The starting design is a 65-residue minibinder against an SRPBCC family protein from Saccharopolyspora.

Target sequence: MPFYSTKAETDIACSAMDVYSYITNPANWDDGRPVDDPGWTLVPPGRRPAGTTWHEDRGEDWAILEAEPGRRWIVRSVDGSSSVTITYSISEVDGMTHVFRHMEIEVPEEAAIDEHARAAFACSSSGRELVTQIKHALEGARRVVLPDVPLPASTSQTS

Starting binder: HNPEGEPIIQILKAAITEEALRRHEEELRAAGLSEEEVAEGMRRKRRVTEIWRKLIKMLLRGMLI

Computed backbone of the complex, before any changes:
């Protein structure tokens, strides 16, 4: 079975649970499709257990293979004889969280790409762009003060 | 950054276009294949094309999953 992979990683100034909760929240997934599995509405985002499955209207079936809050999240899509596995590995040291993302693709032999294209796939920056977007979203949220909107108290700030 | 400009995205997009499919059919006919052989070759090419069209969408969408 032809196999291709690409990896990306970054460090984020937030907790490991913040990263995990962000990544596992379907509202942050950029596909725009609602999940029609009622089980999603009965469990908070980020708490779906391993073994959770859903079907995308495009034809692929997804499964959560591993769900270890704050540490690891693995999902896999299957569409006919091809599959995509995405692994997030998360670790926190001294207030900084390291996020590692590994995307693995298996395709049937007839869909194999040549060695030049395989090398280009491995060097793809799409995963790096994605982990950078996660970093900016989470670090941006930490930098945001509640400027003109008071906490339950007041808006006494003058700027 | 422009993910559309990445080498792998350019290679795959060029391989999955309708022009690439039409060119493939022309190549099969130029090789002297029968109508049945051309139809089978095109069915296989469309199947491979569809696999990579879906995978490219994952690479371009910036999906967390």
């Amino acid at each position: 079975m032809p196999f291709y992979s690409t990896k990306a990683e970054t460090d984020i100034a937030c907790s490991a649970m913040d990263v995990y909760s962000y990544i596992t929240n379907p509202a942050n997934w950029d596909d725009g499709r609602p999940v029609d599995d009622p089980g999603w509405t009965l469990v908070p985002p980020g708490r779906r257990p391993a073994g959770t499955t859903w079907h995308e209207d495009r034809g692929e079936d997804w499964a959560i293979l591993e769900a270890e809050p704050g540490r690891r999240w693995i999902v896999r899509s299957v569409d006919g004889s091809s599959s995509v596995t995405i692994t997030y590995s998360i670790s926190e040291v001294d207030g900084m969280t390291h996020v590692f993302r590994h995307m693995e693709i298996e395709v049937p032999e007839e869909a194999a790409i040549d060695e030049h294209a395989r090398a280009a796939f491995a060097c793809s920056s799409s995963g790096r762009e994605l982990v950078t977007q996660i970093k900016h979203a989470l670090e941006g949220a930490r930098r945001v003060v509640l400027p003109d909107v008071p906490l339950p108290a007041s808006t006494s700030q003058t700027s | 950054h422009n993910p559309e400009g990445e080498p792998i995205i350019q290679i795959l997009k060029a391989a999955i276009t309708e022009e690439a499919l039409r060119r493939h059919e022309e190549e099969l006919r130029a090789a002297g294949l029968s109508e049945e052989e051309v139809a089978e070759g095109m069915r296989r090419k469309r199947r491979v094309t569809e696999i990579w069209r879906k995978l490219i969408k994952m690479l371009l969408r910036g999906m967390l999953i």

The binder's third helix lies along target Val84, Ile105 and Ala111, its first helix meets target Ala117 and Phe121, and its tail nestles among target tryptophans. All structures and outcomes here are computed, not measured. Each step swaps binder residues in the current lead, initially this design.

## Step 1: position 48

Val48 touches target Glu110 and Ala111. Say we swap valine 48 to glutamine: gain, loss, or no real change in binding?

A predicted loss. Glutamine keeps both contacts and hydrogen-bonds to Glu110's backbone, so the contacts leave this unexplained.

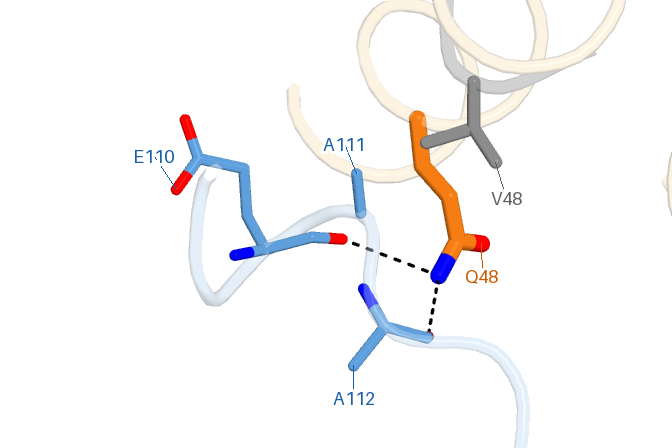
Valine 48 to glutamine, old side chain gray and new orange, with target Glu110 and Ala111 in blue. Each close-up shows one of several predicted models, with close polar atoms joined by dashes; the text counts only contacts that most of the models share.

## Step 2: position 49

Thr49, in the third helix, has no steady target contact. Quick check on threonine 49 to valine: gain, loss, or wash?

A computed gain, making this the current lead. Valine also lacks steady contact, but binder Leu12 now meets target Ile113, perhaps because the helices settle differently.

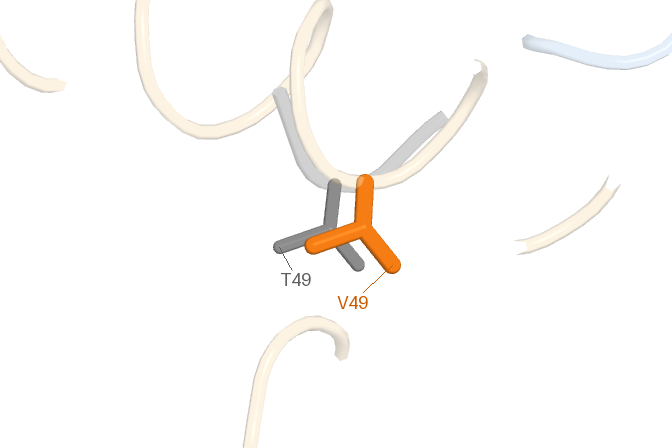
Threonine 49 to valine, with no target residue near enough to draw.

## Step 3: positions 6, 61, 63

Glu6 contacts target Ser124 and Ser125, Arg61 lies near target Arg58, and Met63 meets target Asp30 and Arg101. How do glutamate 6 to threonine, arginine 61 to glutamate and methionine 63 to leucine affect the bound state?

It is predicted to be greatly destabilised. The binder shifts, and Leu63 reaches target Trp62, Ile86 and Met103. Thr6 loses the serines, one possible cause.

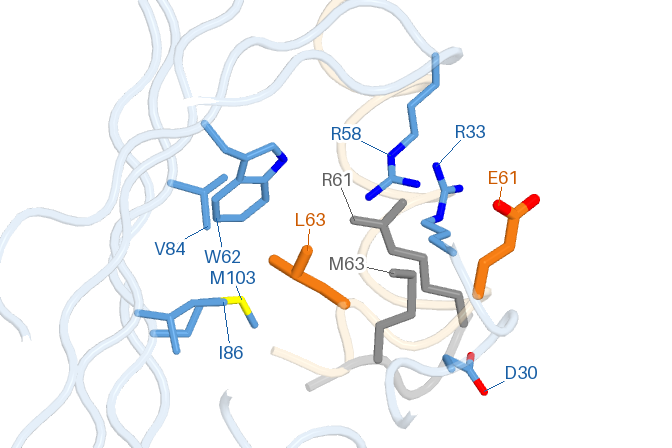
Methionine 63 to leucine and arginine 61 to glutamate, with target Asp30, Trp62 and Met103.

## Step 4: position 44

Arg44, in the third helix, lacks a steady target partner. Say we swap arginine 44 to lysine: does binding change?

No real change is predicted. Lysine likewise stays off the interface, and the swap is dropped.

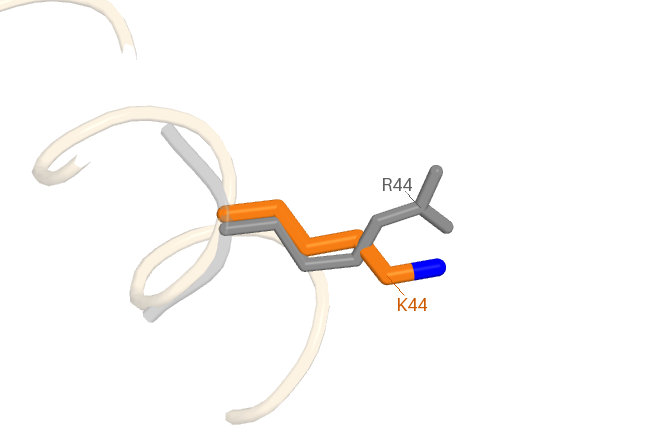
Arginine 44 to lysine, with no target residue nearby.

## Step 5: positions 8, 12, 61

Ile8 touches target Ala117, Ala120 and Phe121, Leu12 meets target Ile113, and Arg61 neighbours target Arg58. Isoleucine 8 to lysine, leucine 12 to glutamate and arginine 61 to valine: gain, loss, or wash?

A large modelled loss. The binder moves, Lys8 and Glu12 lose contact, and Val61 only grazes target Asp30. Charges probably suit the first helix's nonpolar patch poorly.

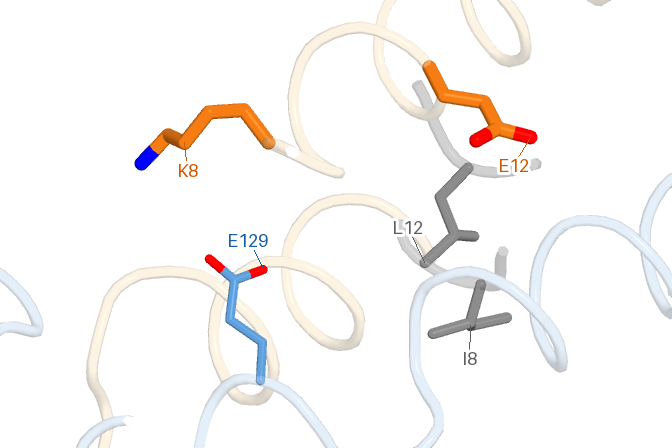
Isoleucine 8 to lysine and leucine 12 to glutamate, with target Glu129 and the old binder overlaid on the new pose.

## Step 6: position 8

Ile8 rests on target Ala117, Ala120 and Phe121. What does isoleucine 8 to asparagine do to the bound state?

The prediction is strong destabilisation. The pose shifts and asparagine keeps only Ala120, suggesting this patch needs a hydrophobic partner.

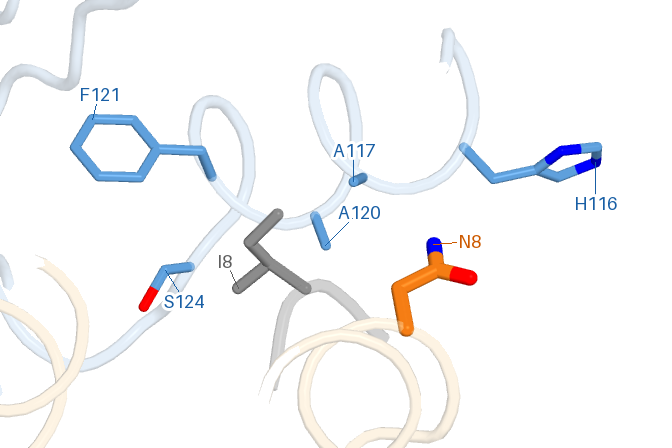
Isoleucine 8 to asparagine, with target Ala117, Ala120 and Phe121.

## Step 7: position 65

Terminal Ile65 sits among target Trp29, Trp54, Trp62, Trp73 and Val75. Suppose we swap isoleucine 65 to tyrosine: gain, loss, or no real change?

A predicted loss. Tyrosine keeps Trp62 but otherwise trades that cluster for target Arg58 and a hydrogen bond to Glu56, probably sacrificing hydrophobic burial.

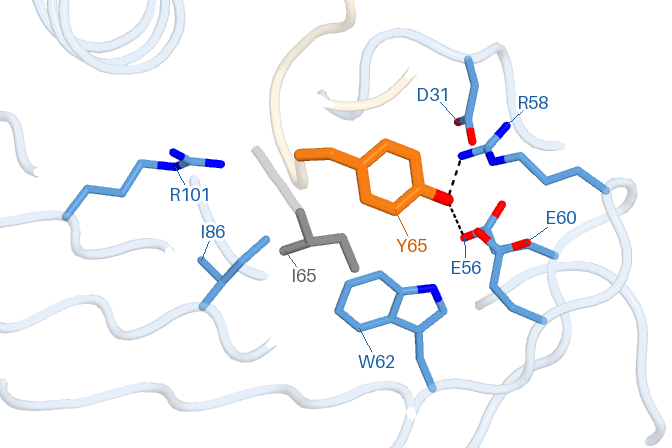
Isoleucine 65 to tyrosine, with target Glu56, Arg58 and Trp62.

## Step 8: position 62

Gly62, late in the third helix, just brushes target Leu130. Quick check on glycine 62 to leucine: gain, loss, or wash?

A large computed gain, and this becomes the current lead. The binder repositions, with leucine against target Trp62, Ser77, Val84 and Ile86 and its backbone hydrogen-bonded to Arg101. It likely fills a mostly hydrophobic space that glycine cannot.

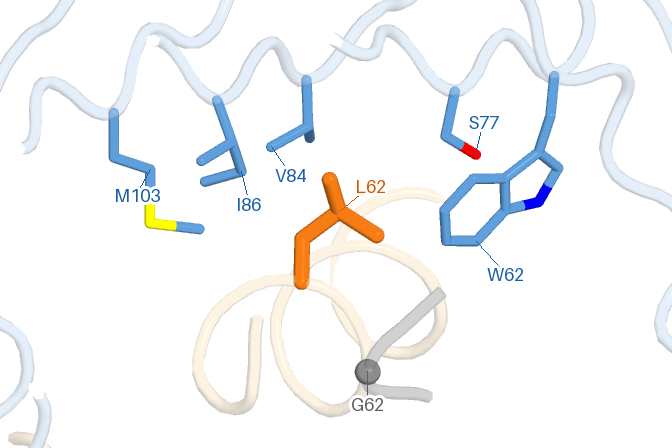
Glycine 62 to leucine, with target Trp62, Val84 and Ile86 and the old binder overlaid on the new pose.

## Step 9: positions 1, 7, 65

His1 meets target Ser126, Glu129 and Leu130, Pro7 grazes target Ala120, and Ile65 touches the target's tryptophans. How do histidine 1 to lysine, proline 7 to isoleucine and isoleucine 65 to tyrosine affect the bound state?

It is modelled as greatly destabilised, with a placement too uncertain to read contacts. Tyrosine is a suspect, given step 7.

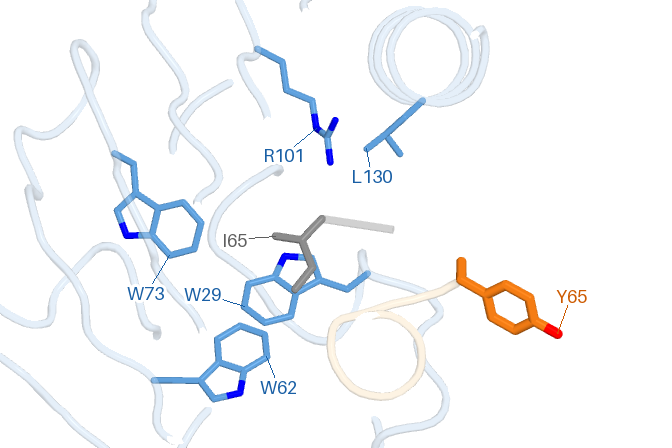
Isoleucine 65 to tyrosine, overlaid on the earlier pose, with target Trp29, Trp62 and Trp73.

## Step 10: positions 8, 59, 64

Ile8 touches target Phe121, Leu59 target Val84 and Ile105, and Leu64 target Asp31. Say we swap isoleucine 8 to arginine, leucine 59 to asparagine and leucine 64 to glutamate: what happens to binding?

A large loss is predicted. In a shifted pose, Arg8 meets target Glu129, Asn59 target Met103, and Glu64 target Asp30. Lost hydrophobic contact and repulsion from Asp30 may both contribute.

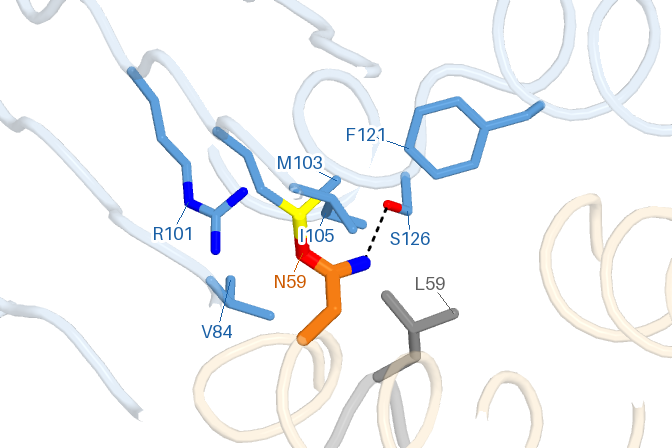
Leucine 59 to asparagine, with target Val84, Met103 and Ile105.

## Step 11: position 53

Arg53, in the third helix, makes no lasting target contact. Arginine 53 to lysine: gain, loss, or wash?

A predicted wash, so arginine stays. Lysine keeps the charge and finds no partner either.

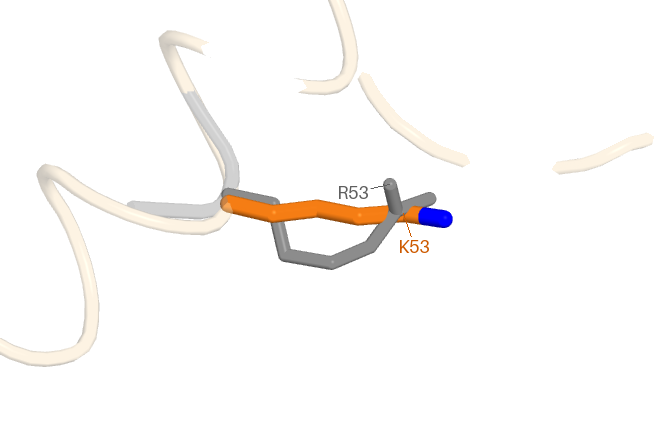
Arginine 53 to lysine, with no target residue nearby.

## Step 12: position 64

Leu64 leans on target Asp31. How does leucine 64 to tryptophan affect the bound state?

It is essentially unaltered in the model, and leucine stays. Tryptophan keeps Asp31 and hydrogen-bonds to target Asp30's backbone, so this loop seems to tolerate bulk without rewarding it.

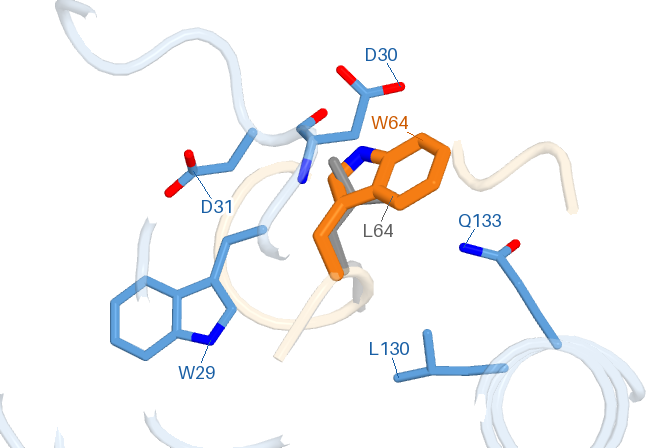
Leucine 64 to tryptophan, with target Asp30 and Asp31.

## Step 13: position 1

His1 hydrogen-bonds to target Ser126's backbone and touches Glu129 and Leu130. Suppose we swap histidine 1 to methionine: gain, loss, or no real change?

No real change is computed, and histidine stays. Methionine still touches Ser126 and Glu129, suggesting the hydrogen bond is dispensable.

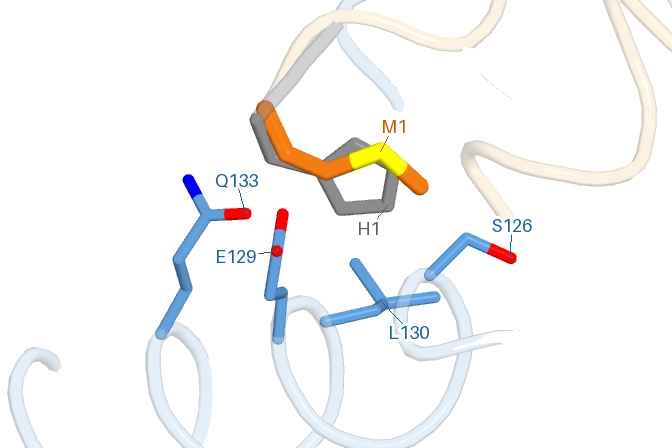
Histidine 1 to methionine, with target Ser126 and Glu129.

## Step 14: positions 52, 58, 64

Trp52 hydrogen-bonds to target Ala111's backbone, Met58 spans target strand residues including Ser77 and Val84, and Leu64 touches target Asp31. Tryptophan 52 to isoleucine, methionine 58 to arginine and leucine 64 to tryptophan: gain, loss, or wash?

A large predicted loss. Ile52 loses contact, Trp64 meets target Asp30, and Arg58 covers less strand surface while taking over binder Lys54's salt bridge to target Asp79. Since Trp64 alone is neutral, the other swaps are likelier causes.

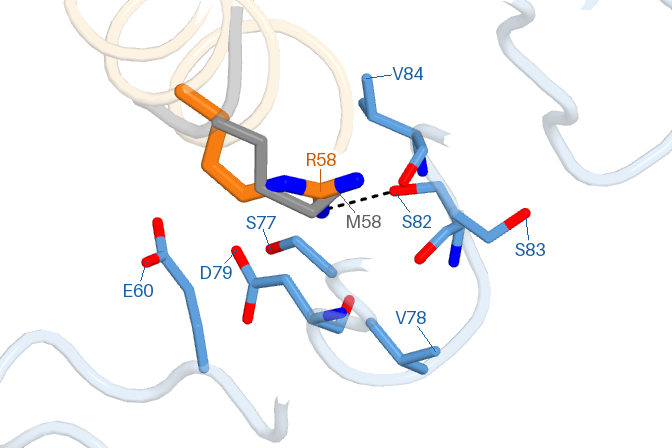
Methionine 58 to arginine, with target Glu60, Asp79 and Ser82.

## Step 15: position 61

Arg61 forms salt bridges with target Asp31, Glu56 and Glu60, near target Arg33 and Arg58. What does arginine 61 to glutamate do to the bound state?

The prediction is about the same, so arginine stays. Glutamate pairs with those arginines instead, suggesting this mixed patch accepts either charge.

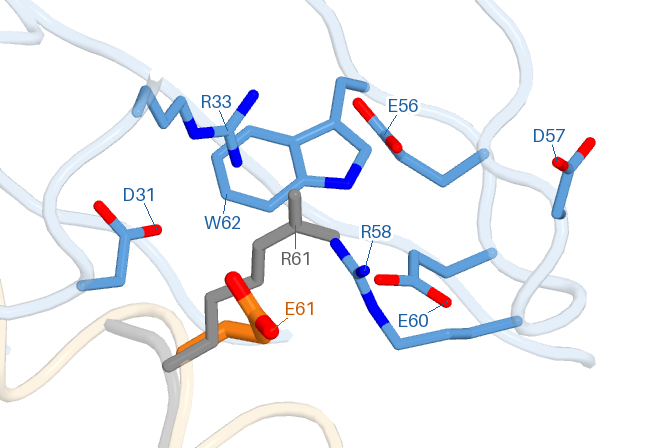
Arginine 61 to glutamate, with target Asp31, Arg33, Glu56, Arg58 and Glu60.

## Step 16: positions 6, 8, 62

Glu6 hydrogen-bonds to target serines 124 to 126, Ile8 touches target Phe121, and Leu62 lies against the target's strands. Say we swap glutamate 6 to aspartate, isoleucine 8 to alanine and leucine 62 to phenylalanine: how does binding fare?

A modelled loss. All three keep their partners, so the cause is unclear, though binder Lys54 loses its salt bridge and Leu59 leaves target Val84.

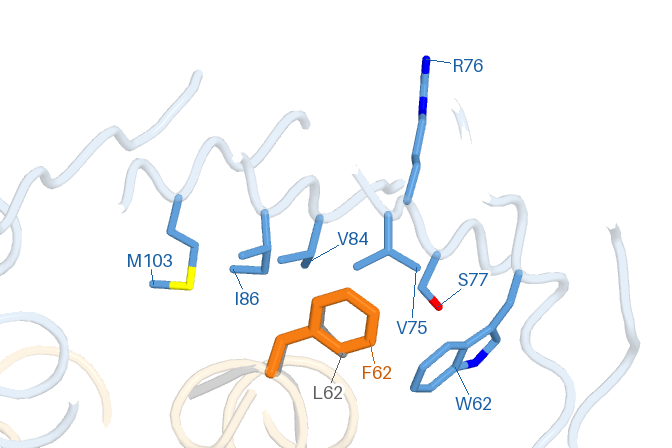
Leucine 62 to phenylalanine, with target Trp62, Val84 and Ile86.

## Step 17: positions 12, 44, 52

Leu12 and Arg44 lack steady contacts here, while Trp52 holds target Ala111. Leucine 12 to isoleucine, arginine 44 to lysine and tryptophan 52 to tyrosine: gain, loss, or wash?

A predicted gain, and all three are kept. Tyr52 hydrogen-bonds to the backbones of target Ala111 and Ala112, and both it and Ile12 touch target Ile113. These two probably matter more than Lys44, which is neutral in step 4.

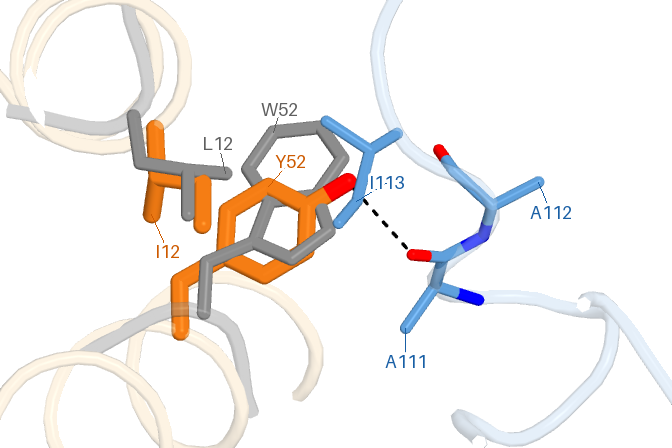
Tryptophan 52 to tyrosine and leucine 12 to isoleucine, with target Ala111, Ala112 and Ile113.

## What this target wants

The best design carries Ile12, Lys44, Val49, Tyr52 and Leu62. It is predicted to bind far better than the start, with a confidently modelled interface.

Final binder: HNPEGEPIIQIIKAAITEEALRRHEEELRAAGLSEEEVAEGMRKKRRVVEIYRKLIKMLLRLMLI

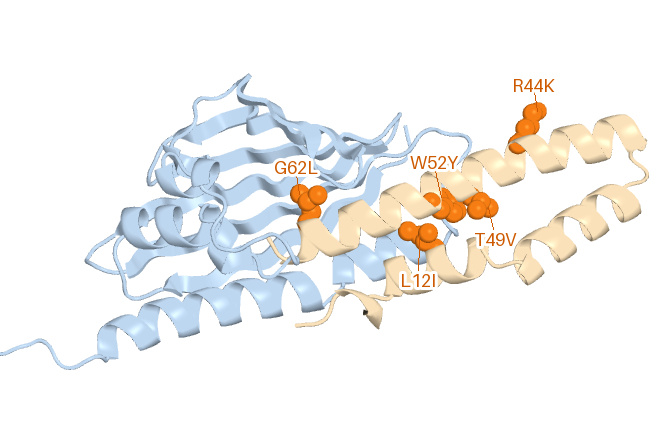
The final complex, target pale blue and binder pale orange, with changed side chains as orange spheres.

The predictions favor a hydrophobic third-helix face against the target's strands: binder Leu62 most clearly, alongside Leu55, Met58 and Leu59. They also favor isoleucine at 8 for target Ala117 and Phe121, isoleucine at 65 for the target's tryptophans, and valine at 49 despite its lack of steady contact. Combined swaps suggest a hydrogen-bonding aromatic at 52 and a nonpolar side chain at 12 for the target loop around Ile113. Binder Glu6 and Lys54 supply polar links to the target's serines and Asp79.

Binder positions 1, 44, 53, 61 and 64 tolerate the single swaps tried. The predictions disfavor polar or charged residues at 8, glutamine at 48, tyrosine at 65 and, less certainly, polar replacements at 58 and 59. An added hydrogen bond alone does not ensure better predicted binding.